# Side-chain swaps in a minibinder for a MarR family regulator

The target was a MarR family transcriptional regulator from Actinomycetes.

Target sequence: MATRDRSPKPRSSTSADIGRLLVAAGEMSKAAFAAAVADHDLTPQTARALFMLGEPASMRDLAEHLRCDASNVTGIADRLETAGWLERVPSAEDRRVKLLTLTDSGRELREELGRHVTATPYPADALTASERSELARLLTKLIDATPCPGHRGSRDAAAT

Starting binder: MFDFSGFSPDFILRFALNHFFYLLTEAAQRNGGVLSPEDLADAFRTFRELLRAYRRAERRERRR

Folding the sequences together gives this model.
Amino acid sequence: MATRDRSPKPRSSTSADIGRLLVAAGEMSKAAFAAAVADHDLTPQTARALFMLGEPASMRDLAEHLRCDASNVTGIADRLETAGWLERVPSAEDRRVKLLTLTDSGRELREELGRHVTATPYPADALTASERSELARLLTKLIDATPCPGHRGSRDAAAT
Amino acid sequence: MFDFSGFSPDFILRFALNHFFYLLTEAAQRNGGVLSPEDLADAFRTFRELLRAYRRAERRERRR
């Protein structure tokens, strides 16, 4: 006799059902990350920026990958710089461009925070390693099948 | 920007998935719970870069 699972089973695999599941999983993941970084006196968004800065990056690149506006990125960069974890360094290619660059202390914090986050329970821990890889594959397939109309216009307000 | 040298492949994959979900929930919050194809494409741009970092870390561990 097959084992009865009392979890709600999707009666149909509609796009709306999948969207709701993604949002729910995302809220759980967001809460877990916030909890993991709270002990380091960092906002979750500042911690994400710290992890993203493994190599120097422009303000524009960081804003794009954090999906936040230019004033938000400036505030994050200012906070990290005041703490001694970040510096702005002129680009060798164009000295008018400043690259956000972690200091040695910033790199040390990044590594320590990474160990702490890894030790904190995350929703993906309910999945095996192969299941996590399959989820990444399925998310990629979903993107490849989805047309991308011209939303790009409303997102490119910051030129620099 | 996506240099995760020194991090385990497990951490990088966890971070990639977590950040992808963060981007989706932020987009849904702005749009009243609706995810558009544009929101997915934006989130996947960063996700693909993080997955490339994950694959690099996997190769480094196998070469130890």

All the structures and binding outcomes here were computed, and none was measured in an experiment.

Design 1. With glutamine in place of the binder's Asp3, computed binding stayed about level. This loop aspartate had sat against the target's Gly54 and Glu55, close to the latter's negative charge. Glutamine removed that like-charge pairing and kept the backbone hydrogen bond to the target's Arg110, but lost touch with Gly54. The repulsion apparently cost little, and the starting binder remained the parent, the design on which the next swap was made.

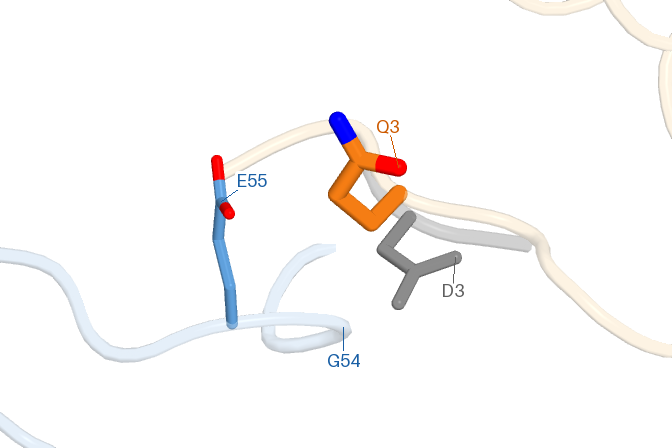
Glutamine in place of Asp3 near the target's Gly54 and Glu55, with the old side chain in gray, the new one in orange and target residues in blue. Only one of the repeated predictions is pictured each time, with dashes for its possible hydrogen bonds; the description keeps to bonds found in a majority of the models.

Design 2. Glutamate in place of Leu51, in the binder's second helix, sent computed binding down. Leucine had only grazed the target's Ala136 and Thr140, and glutamate found no lasting contact. Elsewhere, the binder's Thr46 lost its hydrogen bond to the target's His65. A charge with no partner may have been a poor fit for this largely nonpolar spot, and leucine stayed.

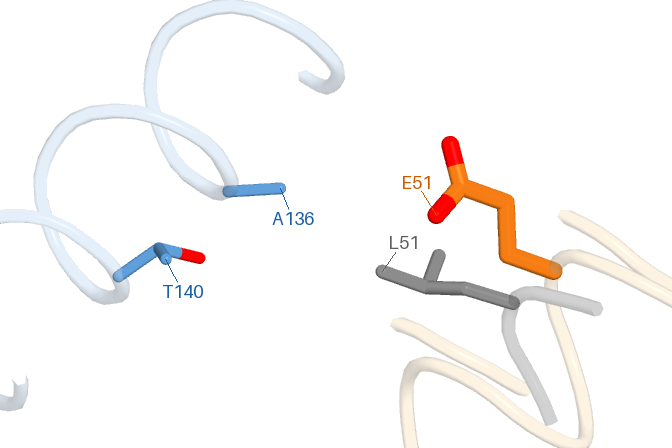
Glutamate in place of Leu51, with the target's Ala136 and Thr140.

Design 3. Tryptophan went in place of Tyr22, in the binder's first helix, and computed binding fell. Tyrosine had rested against the target's Lys30 and Arg48 while hydrogen bonding to Gln45. The larger ring kept both resting places and reached the target's Pro44, but made no such bond. Extra surface did not seem to make up for the missing polar link, and the swap was dropped.

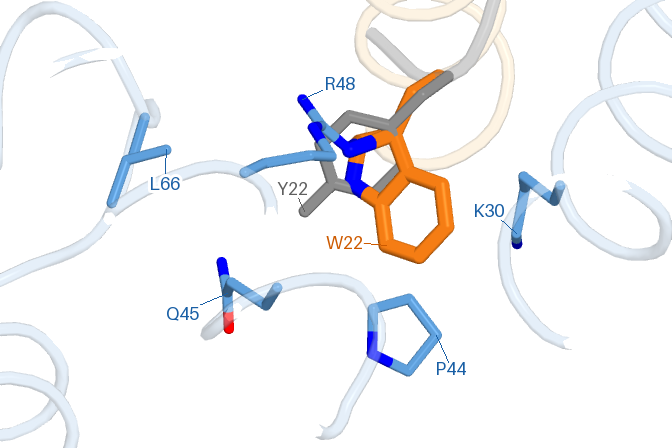
Tryptophan in place of Tyr22, among the target's Lys30, Pro44, Gln45 and Arg48.

Design 4. Methionine in place of the binder's Leu24 left computed binding essentially unchanged. Neither side chain made steady contact with the target from this first-helix position. Nearby contacts shuffled, with the binder's Phe20 moving from the target's Leu139 to Ile143, but trading one nonpolar residue for another brought no clear benefit. The parent stood.

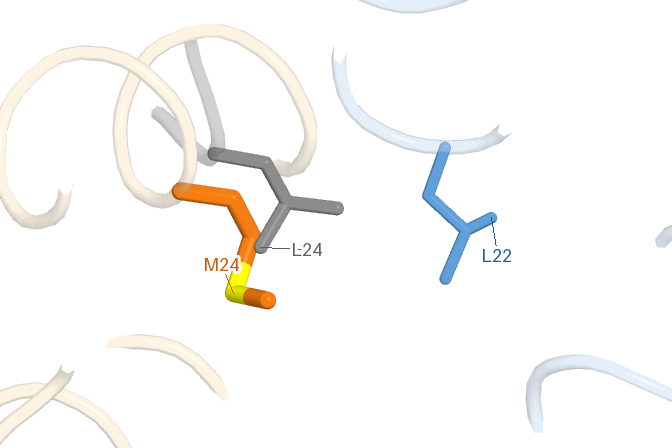
Methionine in place of Leu24, with the target's Leu22.

Design 5. Computed binding went down with glycine in place of the binder's Tyr22. Lacking a side chain, the position barely reached the target's Lys30 and Arg48, and the hydrogen bond to Gln45 vanished. Glycine also tends to loosen a helix, which may have added to the cost. Tyrosine was retained.

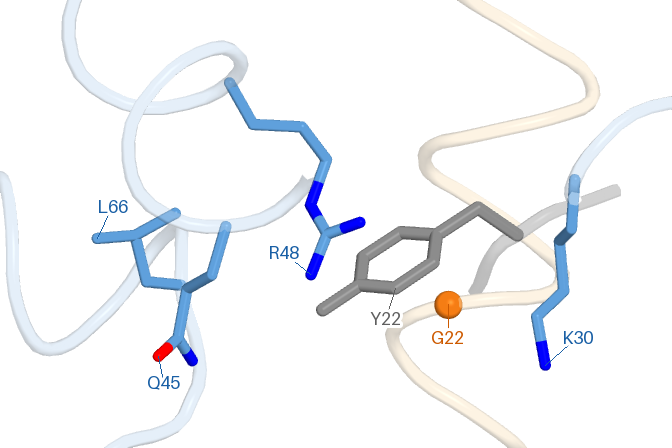
Glycine in place of Tyr22, near the target's Lys30, Gln45 and Arg48.

Design 6. Phenylalanine in place of the binder's Tyr22 lowered computed binding. The ring lay against the target's Gln45 and Arg48, but it could not hydrogen bond to Gln45 and no longer met Lys30. The binder's His19 also lost its bond to the target's Arg48. Since phenylalanine is tyrosine without the hydroxyl, that group looked important, and the parent was kept.

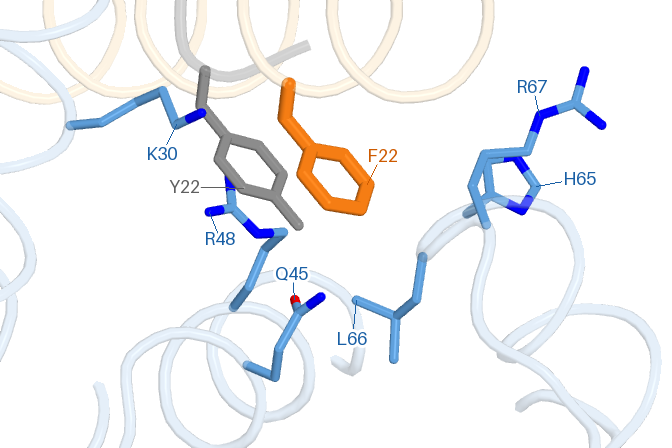
Phenylalanine in place of Tyr22, beside the target's Lys30, Gln45 and Arg48.

Design 7. With aspartate in place of Thr25, in the binder's first helix, computed binding went up. Threonine had touched the target's Val23, Gly26 and Glu27. Aspartate gave up those contacts and formed a salt bridge with the target's Lys30, which probably outweighed having the negative Glu27 nearby. The binder's neighbors also settled around that lysine: Phe21 leaned on it, and Tyr22 now hydrogen bonded to its backbone. This design became the parent.

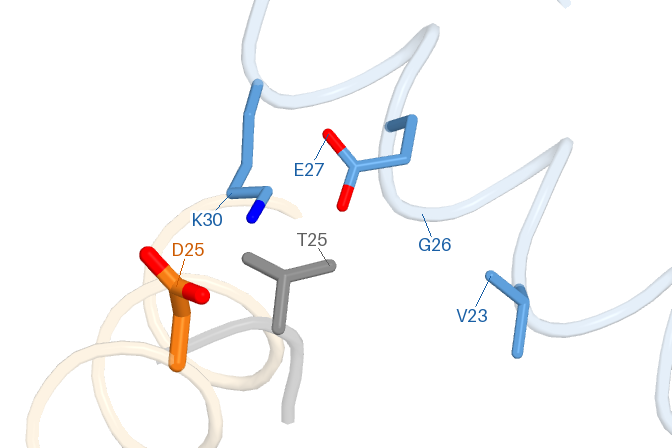
Aspartate in place of Thr25, with the target's Val23, Gly26, Glu27 and Lys30.

Design 8. Leucine in place of the binder's Tyr22 brought computed binding down from that of the new parent. Tyrosine had been nestled among the target's Lys30, Pro44 and Arg48, with its hydrogen bond to the Lys30 backbone. Leucine still touched Lys30 and Arg48 but lost both Pro44 and the bond. Nonpolar contact alone seemed insufficient here, so the swap was discarded.

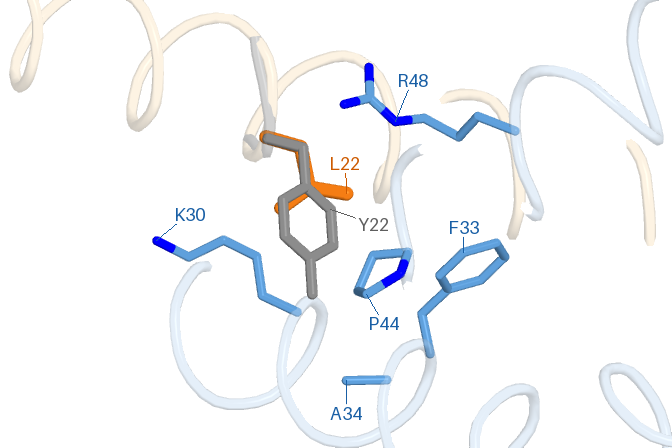
Leucine in place of Tyr22, among the target's Lys30, Pro44 and Arg48.

Design 9. Phenylalanine in place of the binder's Tyr22, this time alongside Asp25, made computed binding drop. The ring sat against the target's Gln45 and Arg48, leaving behind Pro44, Lys30 and the backbone hydrogen bond. Tyrosine's bonding partner differed between the two parents, yet removing the hydroxyl was costly in both. The parent did not change.

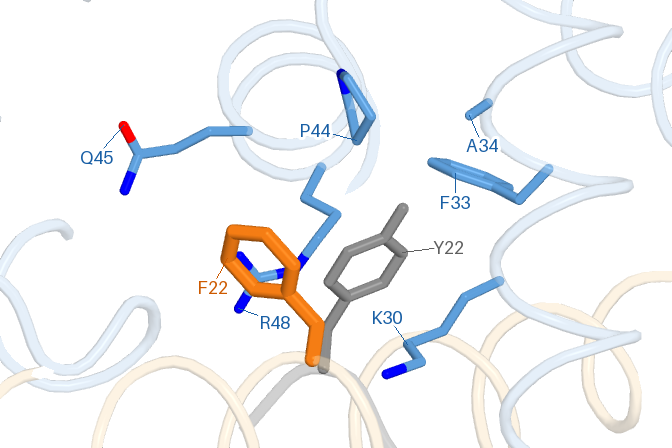
Phenylalanine in place of Tyr22, with the target's Lys30, Pro44, Gln45 and Arg48.

Design 10. Computed binding rose with phenylalanine in place of Asp42, in the binder's second helix. Aspartate had formed a salt bridge with the target's Arg67. The ring sacrificed that bridge but stayed against Arg67 and spread onto the target's Glu64 and His65. Aromatic rings can lie well against histidine and arginine, and the broader contact was plausibly worth more than an exposed charge pair. Phe42 joined Asp25 in the new parent.

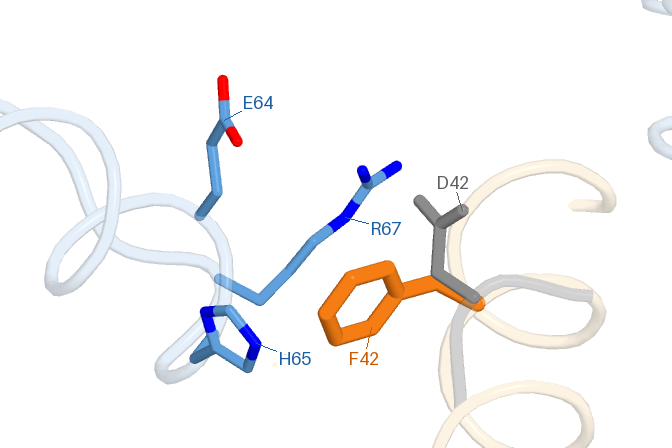
Phenylalanine in place of Asp42, beside the target's Glu64, His65 and Arg67.

Design 11. Tyrosine in place of Phe7, in the binder's opening loop, took computed binding down. Phenylalanine had fitted against the target's Phe51, Arg110 and Gly114. Tyrosine kept Phe51 and Arg110 and added a hydrogen bond to the Arg110 backbone, but lost Gly114. A snug nonpolar fit may have mattered more at this site than an extra bond, and phenylalanine stayed.

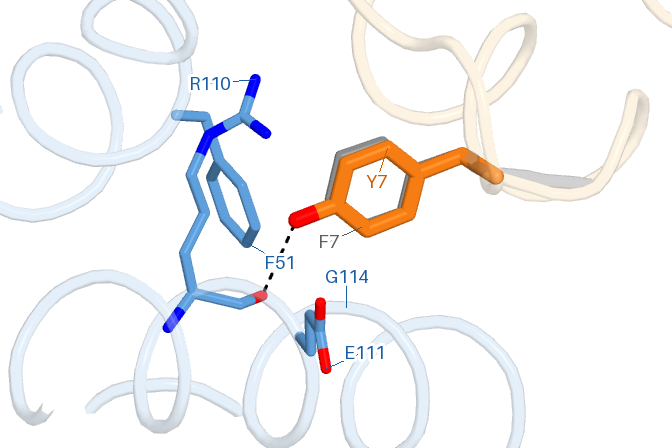
Tyrosine in place of Phe7, near the target's Phe51, Arg110 and Gly114.

Design 12. With arginine in place of His19, in the binder's first helix, computed binding fell sharply. Histidine had touched the target's Met52 and hydrogen bonded to its Arg48 and the backbone of His65. Arginine kept the Met52 and His65 contacts and reached Leu66, but replaced the bond to Arg48 with a like-charge encounter. The binder's Glu26 also lost its salt bridge to that arginine, and Tyr22 lost its backbone partner. Repulsion probably unsettled the whole cluster, and the swap was rejected.

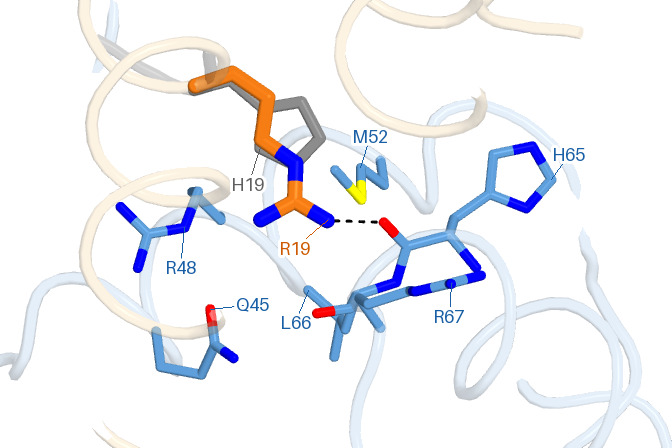
Arginine in place of His19, among the target's Arg48, Met52, His65 and Leu66.

Design 13. Aspartate in place of the binder's Arg14 drove computed binding far down. From the first helix, arginine had hydrogen bonded to the backbone of the target's Val117, Thr118 and Thr120, lain against Thr118 and Tyr122, and formed a salt bridge with Asp125. Aspartate kept Tyr122 and paired with the target's Arg132 instead. Short and negative, it could not donate hydrogen bonds to backbone oxygens, which likely explains why its new bridge was such poor compensation. Arginine remained.

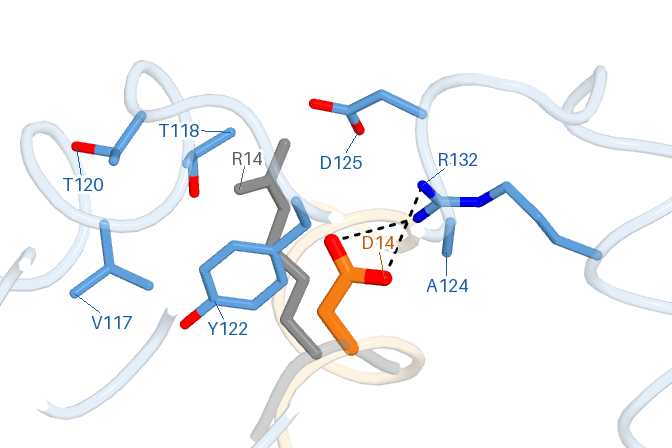
Aspartate in place of Arg14, with the target's Val117, Thr118, Thr120, Tyr122, Asp125 and Arg132.

Design 14. Computed binding declined with proline in place of the binder's Glu26. Glutamate had made a salt bridge with the target's Arg48, whereas proline had no stable contact. The binder's His19 and Tyr22 lost their hydrogen bonds to the target too. Proline both removed the charge and probably strained the first helix, and this swap could not separate those effects. It was not carried forward.

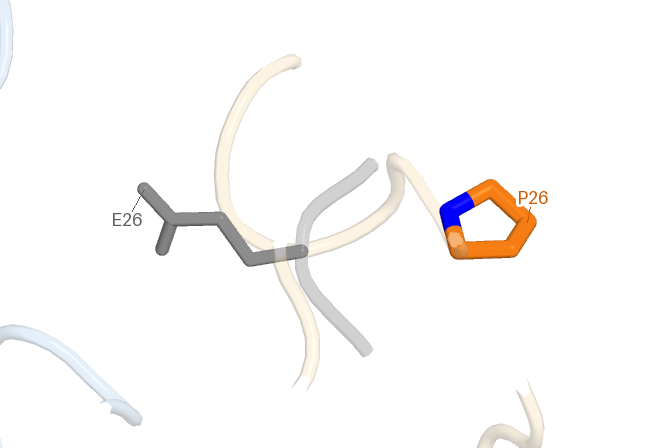
Proline in place of Glu26, with the old binder laid onto the new pose and no target residue close enough to be drawn.

Design 15. Histidine went in place of the binder's Phe7, and computed binding went down. The smaller, more polar ring only brushed the target's Phe51, Arg110 and Gly114, where phenylalanine had made steady contact. Taken with the tyrosine result, this suggested a site that preferred a fully nonpolar ring. The parent held.

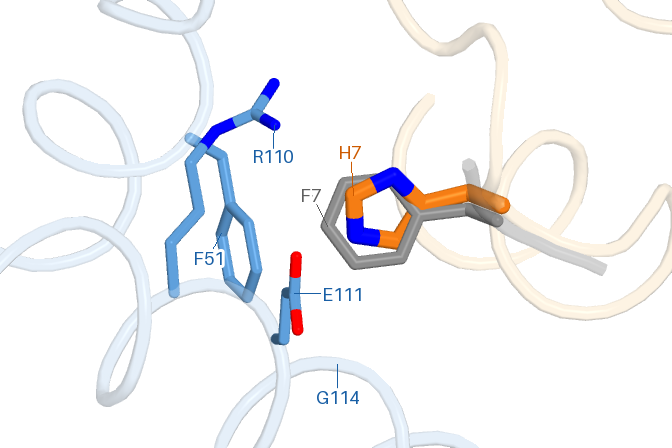
Histidine in place of Phe7, beside the target's Phe51, Arg110 and Gly114.

Design 16. Phenylalanine in place of the binder's Tyr22, now in the parent carrying Asp25 and Phe42, cut computed binding steeply. Only the contact with the target's Arg48 survived, while Pro44, Lys30 and the backbone hydrogen bond were lost. The binder's Glu26 also let go of the target's Arg48. The hydroxyl may have helped hold the ring and its neighbors in position, and tyrosine was kept.

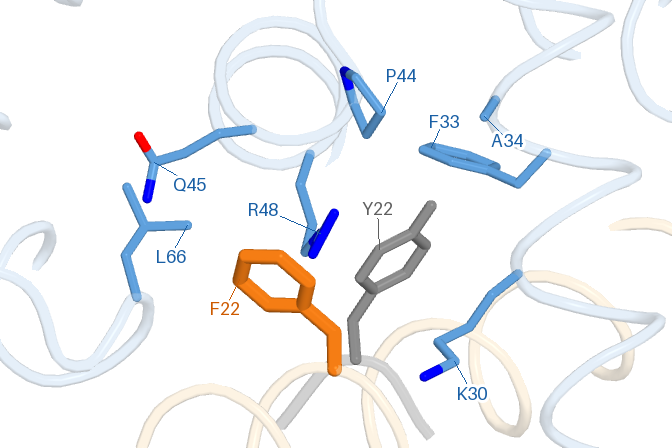
Phenylalanine in place of Tyr22, near the target's Lys30, Pro44 and Arg48.

Design 17. With asparagine in place of the binder's own Arg48, in the second helix, computed binding plunged. Arginine had formed a salt bridge with the target's Asp144. The shorter, neutral asparagine hardly reached the target's Thr140, Ile143 or Asp144. Over on the first helix, the binder's Tyr22 lost its hydrogen bond and Glu26 its salt bridge, hinting that this charge pair helped seat the whole binder. The swap was set aside.

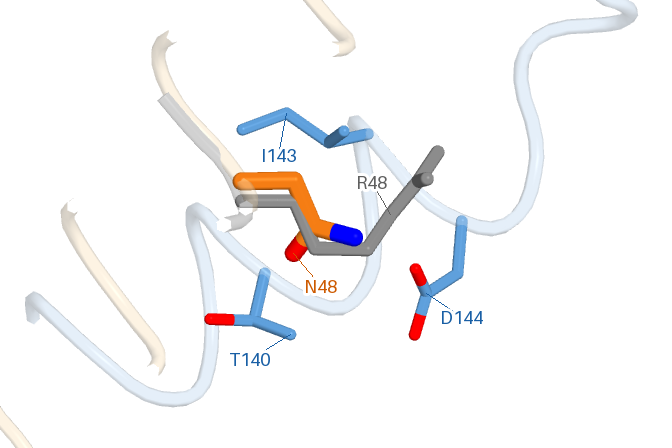
Asparagine in place of the binder's Arg48, with the target's Thr140, Ile143 and Asp144.

Design 18. Alanine in place of Asn18, in the binder's first helix, moved computed binding up. Asparagine had hydrogen bonded to the target in the starting design, but in this parent it merely touched the target's Phe33. Alanine kept that contact. The binder's Phe15 now reached Phe33 as well and Arg14 rested on the target's Val117, although His19 lost its bond to the backbone of the target's His65. Replacing an idle amide with a small, helix-friendly residue may have allowed a closer fit. This design became the parent.

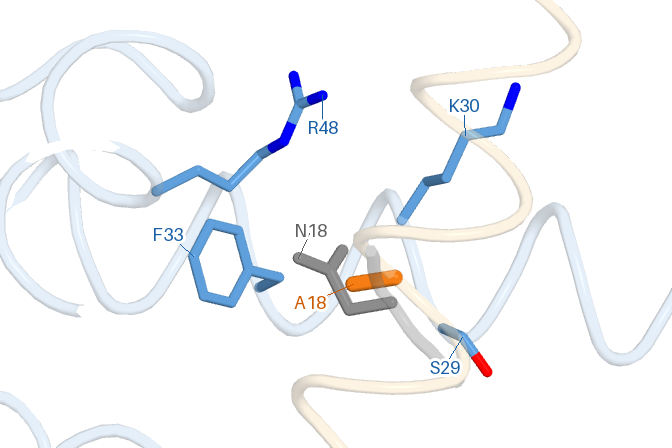
Alanine in place of Asn18, among the target's Ser29, Lys30, Phe33 and Arg48.

Design 19. Glutamate in place of Thr46, in the binder's second helix, made no clear difference to computed binding. Threonine had no steady target contact in this parent, while glutamate touched the target's His65 and hydrogen bonded to it. The contacts did not explain why that gain went unrewarded, and threonine stayed.

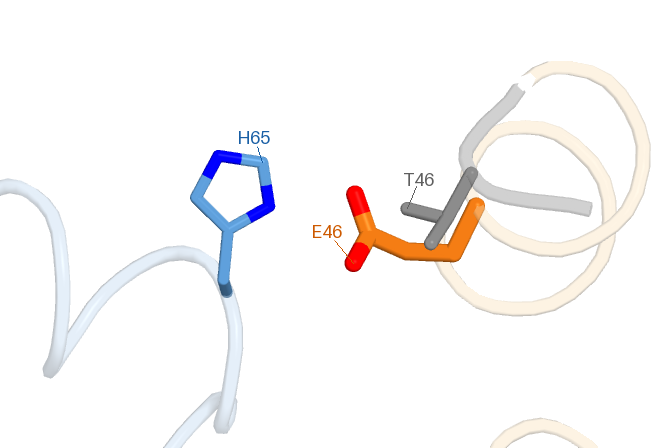
Glutamate in place of Thr46, next to the target's His65.

The best binder overall was design 18, which carried aspartate in place of Thr25, phenylalanine in place of Asp42 and alanine in place of Asn18. Its computed binding was far above that of the starting binder, and its interface was predicted with confidence.

Final binder: MFDFSGFSPDFILRFALAHFFYLLDEAAQRNGGVLSPEDLAFAFRTFRELLRAYRRAERRERRR

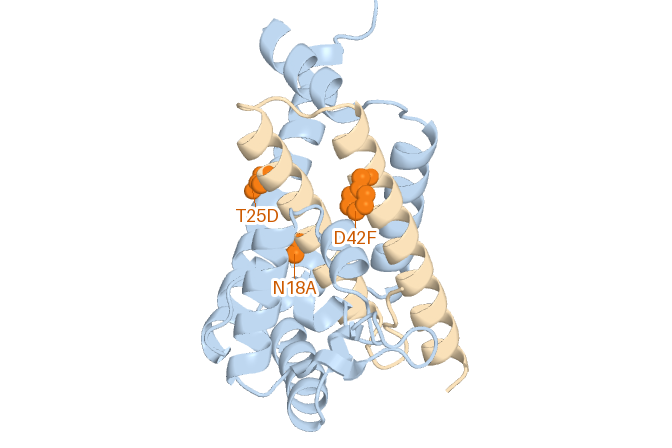
The whole final complex, with the target in pale blue, the binder in pale orange and the side chains that differ from the start as orange spheres.

For this target, the predictions favored a binder with well-placed polar anchors. These were arginine at binder position 14 for the target's Asp125 and the backbone around Thr118, and arginine at binder position 48 for the target's Asp144. Tyrosine at binder position 22 outdid every replacement tried, probably because it offered both a ring and a hydroxyl. The target's basic residues were best met by acids or a neutral hydrogen-bonding partner: the binder's Asp25 for Lys30, and its Glu26 and His19 for Arg48.

Around those anchors, the predictions favored nonpolar side chains of the right size: phenylalanine at binder position 7 against the target's Phe51 and Gly114, phenylalanine at 42 across the target's Glu64, His65 and Arg67, alanine at 18 against the target's Phe33, and leucine at 51 by the target's Leu139 and Thr140. The binder's Phe4, Phe11 and Phe15 also gathered around the target's Phe51, and its Phe44 and Phe47 met the target's Ile143, though none of these was varied.

The predictions argued against a positive charge at binder position 19, short neutral or acidic replacements for the anchoring arginines, more polar rings at 7, an acid at 51 and proline at 26. The swaps tried at binder positions 3, 24 and 46 made little difference, and a new hydrogen bond or salt bridge did not by itself guarantee a rise in computed binding.